# Mutating a minibinder against a DUF1569 domain-containing protein

The surface covered by this minibinder lay across helices and loops of a DUF1569 domain-containing protein from Flavobacteriales. It included a largely nonpolar loop, a cluster of histidines, and a helix bearing arginines beside hydrophobic residues. All structures and binding effects described here were computed; no binder was made or assayed.

Target sequence: MFIDIDLESILSYLNRLTPNTKPQWGQMNAQRMVEHLTDTMQIATGKNPQPLEIPEDRIERMLTFLDSDKPMAQNIAVPFATPEMNPVLRHDELELAIDEFVEEWLYFEEVFESEPGRTAIHPFYGPLNYEQWSRLSQKHLTHHFTQFGLVKG

Starting binder, 67 residues: MSPEEERLIEEFIREKGGEAAYERYLRIREEYRDDLPEFFEKLRKVLYLIVDMGFDDVDEALDILFR

Computed backbone of the complex, before any changes:
């Protein structure tokens, strides 16, 4: 199932997160997960623009997944982590990382409301509009909140 | 990429993607034998797509990234 992604719903999940909340799979700690969500929103708003990372003719296959009701797959982890998969944390504590995510989520809503037709390139999905970014975010937040036991999987 | 890490990734590809994904992986690995840095750069993107973005079709992920 997918969570509702209004701010009140998102905050109800994040309020249960602690620095010591462990992932059910993978190598992220709680704060890295929140900062990862912020990183994704900054791609959507243009604060951290990213190039397309797949061949242009493959975008349609990725959009088929995005348009489906299929959740992001759970319980997949490689047996090791690389520095590129686990960057250094930006904030001194979890609460600051959560504050930043909330600011970036609100900015995401504002930017797309103020410019209807705006798109931003996702490295693996290509240029996405507001509806597509919101659908991706619904899958993505549900995935990581489930990973951290905030949502029943 | 160490030989141990490469072996673990190979096992992951076979286990999660099955024989079709495994055969594609081996074919791609051989095609890139003279450009291993490029192979591993693309392989990291495949792993990110599967692990972080939750794309569970391993054979398709390989096909998407290794054109």

Initially, the binder's first helix rested on target Ile76, Pro79 and Phe80. Its third helix ran past target Phe124 and the histidines, while the following loop and fourth helix met the target helix carrying Arg58, Arg61 and Met62. Each candidate was derived from, and compared with, the current lead, the best binder up to that point.

## Glutamate 5 to glutamine and leucine 49 to tyrosine

Together, these mutations sharply decreased predicted affinity, and the starting design remained the current lead. Binder Glu5 had touched target Phe80, and Leu49 had rested against target Met62 and Phe124. The candidate could not be placed reliably on the target, and neither mutation could be singled out.

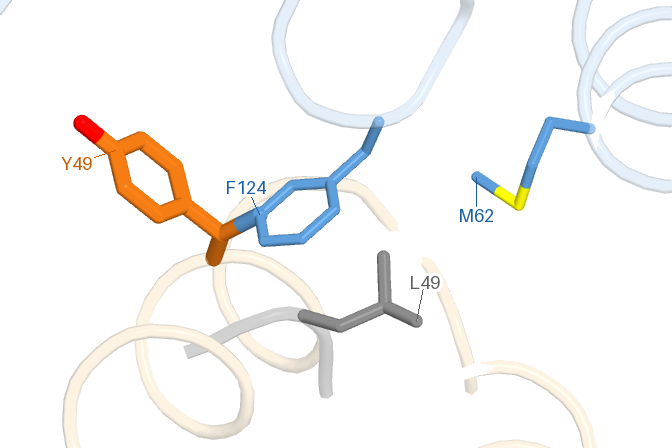
Leucine 49 to tyrosine, with the old side chain in gray, the new one in orange, and target Met62 and Phe124 in blue. In every panel, a dashed line is a polar contact in that particular model; the text follows the consensus of the predictions, so the two can differ.

## Isoleucine 64 to leucine

Leucine greatly increased predicted affinity, and this candidate became the current lead. Isoleucine had contacted target Ile54, Arg58 and Arg61, whereas leucine touched only Arg58. Elsewhere, binder Asp63 gained a salt bridge to target Arg58 and binder Phe12 reached target Ala77, but other contacts disappeared. This exchange did not readily explain so large a gain.

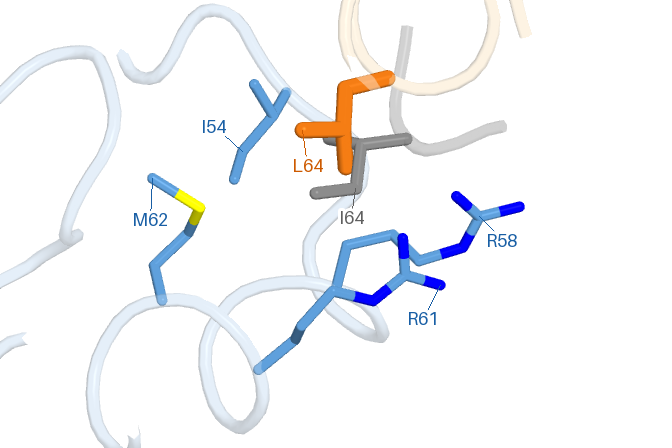
Isoleucine 64 to leucine, beside target Ile54, Arg58, Arg61 and Met62.

## Arginine 44 to glutamate and leucine 49 to methionine

Predicted affinity increased with this pair, and both mutations were carried forward. Binder Met49 stayed against target Phe124 and restored a contact with target Met62, plausibly through its longer, flexible chain. Binder Glu44 reached target Thr82, although its charge lay near the similarly negative target Glu84. Their contributions could not be separated.

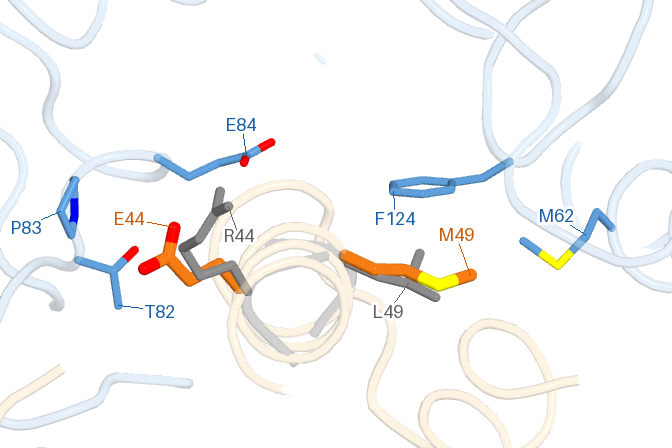
Arginine 44 to glutamate and leucine 49 to methionine, with target Met62, Thr82, Glu84 and Phe124.

## Methionine 49 to isoleucine

Isoleucine caused a large decrease in predicted affinity, so methionine stayed. The new residue still touched target Phe124 but lost Met62, suggesting that a shorter chain, branched near the backbone, spanned this site poorly.

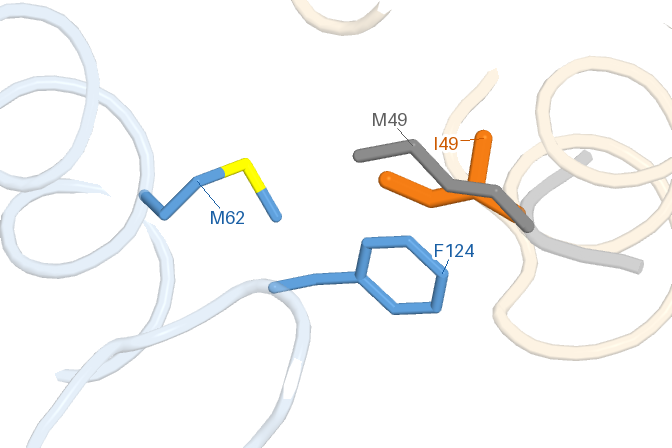
Methionine 49 to isoleucine, near target Met62 and Phe124.

## Glutamate 5 to isoleucine and phenylalanine 12 to glutamate

This combination decreased predicted affinity steeply and was discarded. Binder Ile5 preserved the contact with target Phe80. Binder Glu12 hydrogen-bonded to the backbone of target Ala77 but lost phenylalanine's contact with target Ile76. A charge against this nonpolar loop may have been costly, though its effect was not isolated.

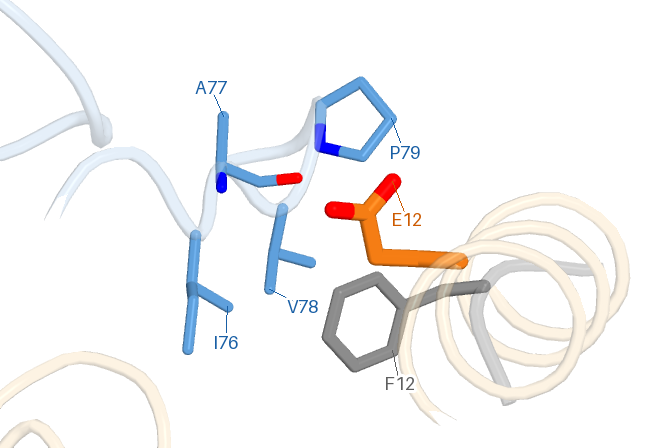
Phenylalanine 12 to glutamate, alongside target Ile76 through Pro79.

## Phenylalanine 12 to valine and glycine 54 to methionine

Predicted affinity decreased greatly, and neither mutation was kept. In the current lead, Phe12 covered target Ile76, Ala77 and Val78, while binder Gly54 shared a backbone hydrogen bond with target Ala73. No dependable bound arrangement emerged for the candidate, leaving the cause unresolved.

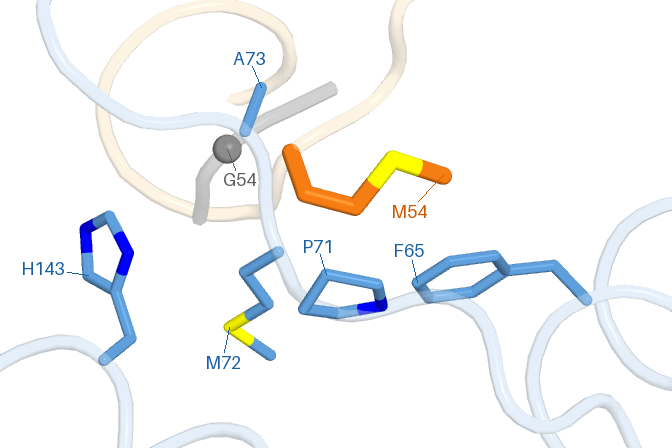
Glycine 54 to methionine, with target Phe65, Met72, Ala73 and His143.

## Lysine 45 to histidine

Histidine markedly decreased predicted affinity and was rejected. Lysine had formed a salt bridge with target Glu53, whereas the shorter, mostly neutral histidine only grazed target Glu53, Glu84 and Phe124. Loss of the charge pair was the likely cause.

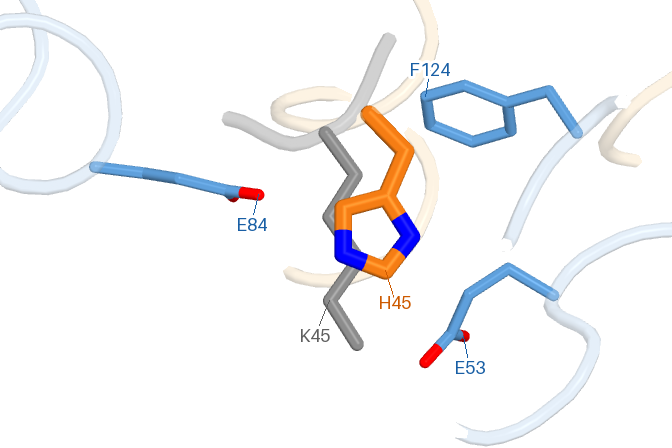
Lysine 45 to histidine, near target Glu53, Glu84 and Phe124.

## Phenylalanine 12 to tyrosine

With tyrosine, predicted affinity decreased sharply, and the current lead stood. The ring retained target Val78 but lost Ile76 and Ala77. The added hydroxyl may have been hard to accommodate against this nonpolar stretch.

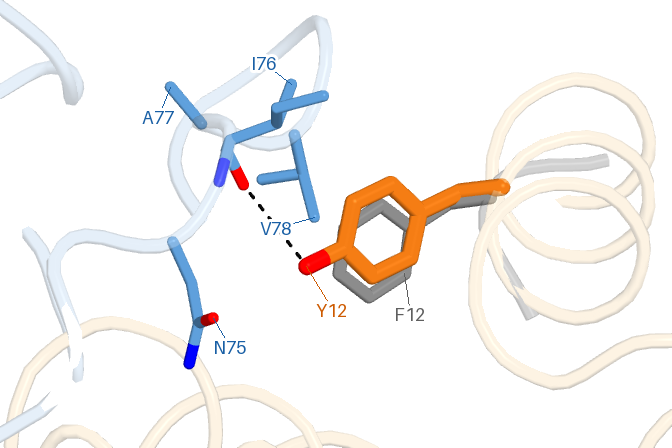
Phenylalanine 12 to tyrosine, beside target Asn75 through Val78.

## Methionine 53 to leucine and aspartate 63 to glutamate

A large decrease in predicted affinity ruled out this pair. Binder residue 53 exchanged its contact with target His140 for one with Phe124, and residue 63 lost its salt bridge to target Arg58, now scarcely reaching it. The binder also shifted on the target. Either mutation, though chemically conservative, could have disturbed the fit.

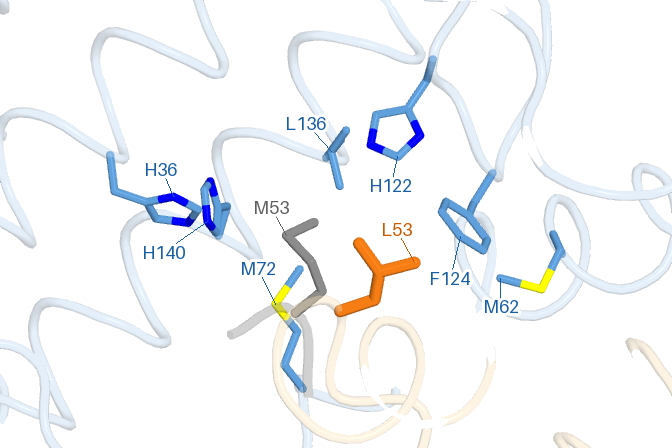
Methionine 53 to leucine, among target residues including His36, Phe124 and His140.

## Phenylalanine 12 to aspartate

Aspartate decreased predicted affinity severely and was not retained. The modelled complex was too uncertain for its contacts to be read. A short, charged side chain was presumably a poor substitute for the ring against target Ile76, Ala77 and Val78.

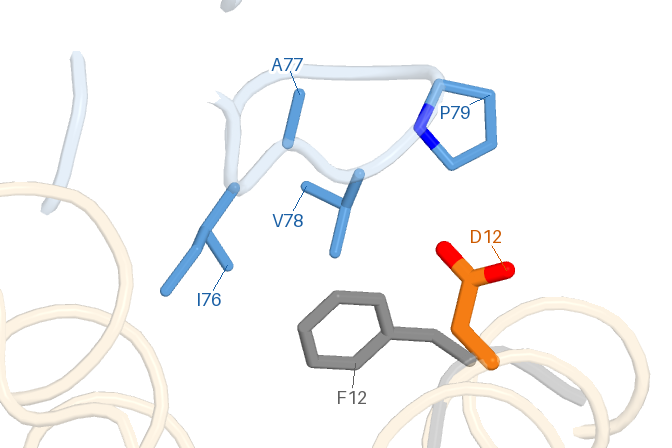
Phenylalanine 12 to aspartate, superimposed on the earlier design's pose beside target Ile76 through Pro79.

## Phenylalanine 55 to tryptophan

Tryptophan increased predicted affinity and entered the current lead. This binder loop residue kept its contacts with target Arg61 and Met62 and extended to Phe65. The broader ring probably covered more of the nonpolar surface of that target helix.

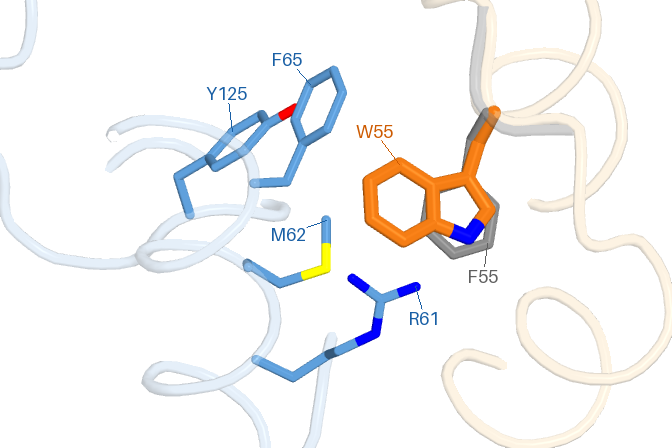
Phenylalanine 55 to tryptophan, with target Arg61, Met62, Phe65 and Tyr125.

## Methionine 53 to tryptophan

Predicted affinity increased, making this candidate the current lead. At the end of the binder's third helix, methionine had touched target Phe124 and His140. Tryptophan kept these and added target His36, Thr40, Met72, His122 and Leu136, apparently filling a pocket that methionine had only partly occupied.

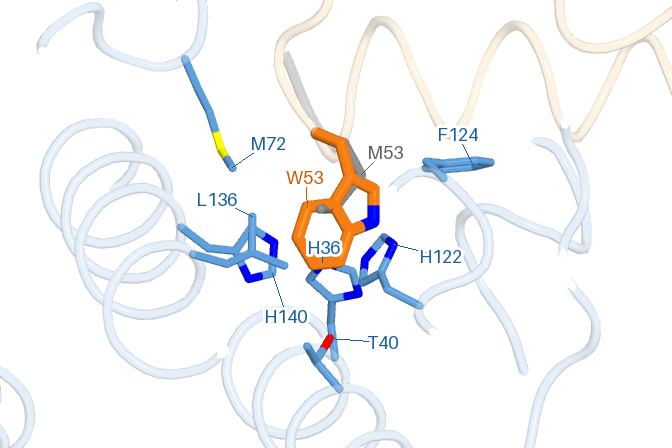
Methionine 53 to tryptophan, among target His36, Thr40, Met72, His122, Phe124, Leu136 and His140.

## Glutamate 44 to aspartate

The shorter acid left predicted affinity essentially unchanged, and glutamate was retained. Where glutamate had simply touched target Thr82, aspartate hydrogen-bonded to it and to the backbone of target Glu84. Repulsion from the nearby Glu84 carboxylate may have offset those bonds.

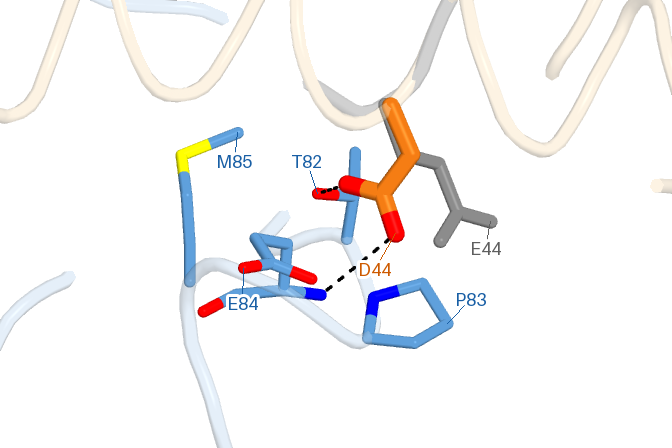
Glutamate 44 to aspartate, alongside target Thr82 through Met85.

## Glycine 54 to glutamate

Glutamate produced a steep decrease in predicted affinity and was dropped. It contacted target Met72 and Ala73 and hydrogen-bonded to target His143, but glycine's backbone bond with Ala73 disappeared. Glycine may have allowed a loop shape or close approach that a larger residue could not.

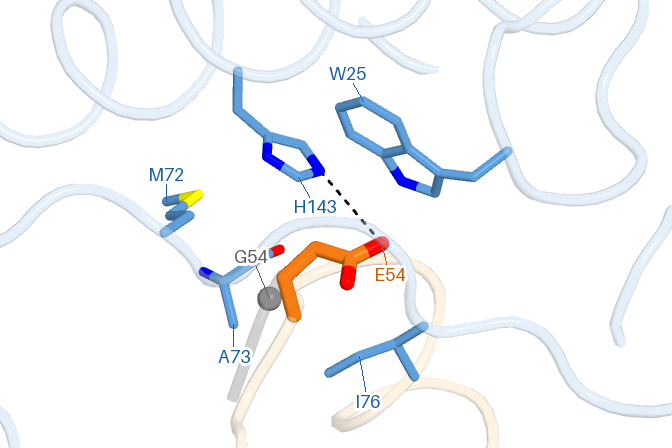
Glycine 54 to glutamate, near target Met72, Ala73 and His143.

## Phenylalanine 12 to isoleucine

Predicted affinity was about the same with isoleucine, so the current lead kept phenylalanine. Isoleucine held target Val78 but lost Ile76 and Ala77, while binder Val51 and Leu47 gained contacts with target Ile76 and Val78, respectively. That compensation, together with a wholly nonpolar side chain, could explain why it fared better than tyrosine or the acids.

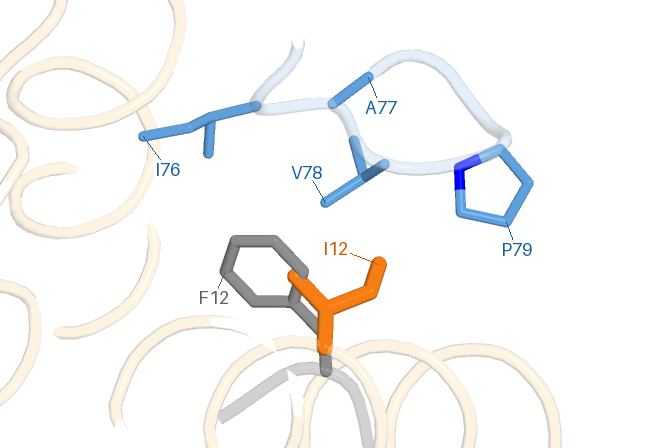
Phenylalanine 12 to isoleucine, beside target Ile76 through Pro79.

## Tyrosine 48 to phenylalanine

Removing the hydroxyl made little difference to predicted affinity, and tyrosine stayed. The ring lost target Met85 but still lay against target His36, Glu84 and Phe124, suggesting that it mattered more than the hydroxyl.

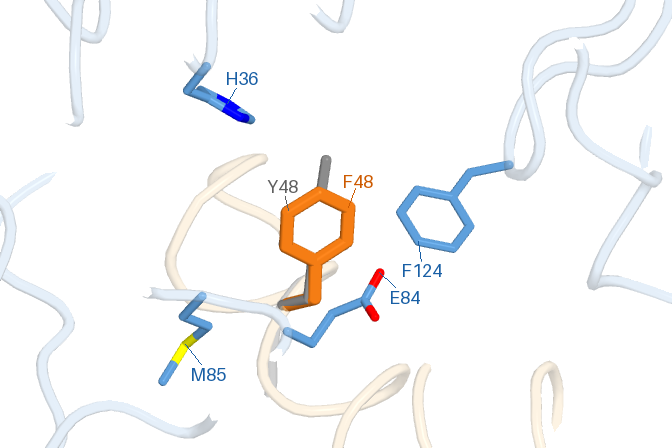
Tyrosine 48 to phenylalanine, with target His36, Glu84, Met85 and Phe124.

## Aspartate 52 to arginine

Predicted affinity held roughly steady after this charge reversal, which was not adopted. Arginine added contacts with target Met28, His36 and Met85, while binder Trp53 lost its contact with His36. Both aspartate and arginine bonded through their backbone to target His140 and His144, which may explain the tolerance.

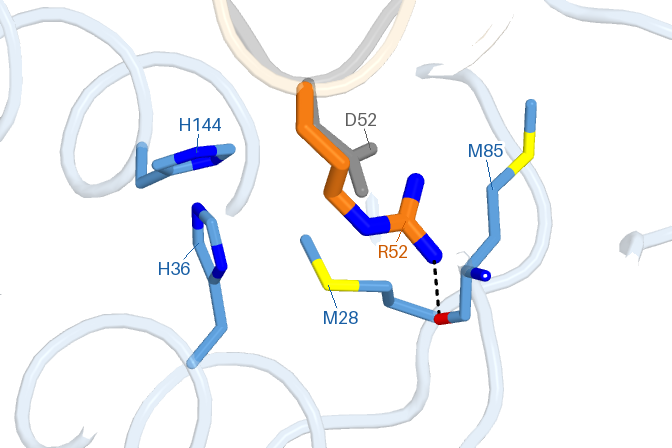
Aspartate 52 to arginine, near target Met28, His36, Met85 and His144.

## Isoleucine 50 to tryptophan

Tryptophan greatly decreased predicted affinity and was set aside. Like isoleucine, it touched target Ile76, while binder Leu64 lost target Ile54. The extra bulk found no new partner, but these small contact changes did not account for the size of the loss.

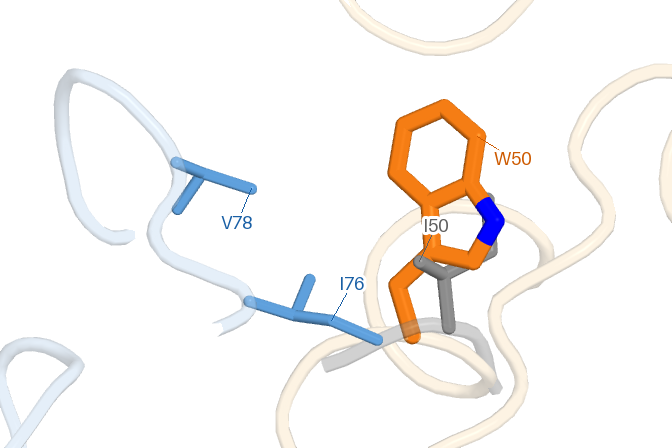
Isoleucine 50 to tryptophan, beside target Ile76 and Val78.

## The combined mutations

The best design carried arginine 44 to glutamate, leucine 49 to methionine, methionine 53 to tryptophan, phenylalanine 55 to tryptophan and isoleucine 64 to leucine. Its predicted affinity was far higher than that of the starting binder, and its interface was modelled with confidence.

Final binder: MSPEEERLIEEFIREKGGEAAYERYLRIREEYRDDLPEFFEKLEKVLYMIVDWGWDDVDEALDLLFR

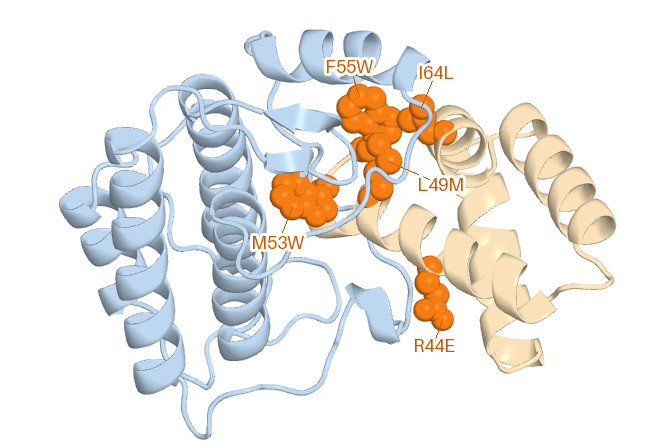
The whole final complex, with the target in pale blue, the binder in pale orange and the side chains that differ from the start as orange spheres.

## What the target wanted from a binder

The predictions favored large aromatic residues where there was surface to cover: tryptophan at binder position 53, among the target histidines, and at 55, against target Met62 and Phe65. Shape mattered among the other nonpolar residues, with methionine preferred to isoleucine at binder position 49 and leucine to isoleucine at 64. Position 12 suited phenylalanine or isoleucine against the target's nonpolar loop, and position 48 accepted tyrosine or phenylalanine. The models also favored binder Lys45 opposite target Glu53, and binder Gly54 bonded to the backbone of target Ala73. Binder position 44 tolerated either acid, and 52 either aspartate or arginine.

The predictions argued against a charge or hydroxyl at binder position 12, loss of the salt bridge at 45, and added bulk at 50 or 54.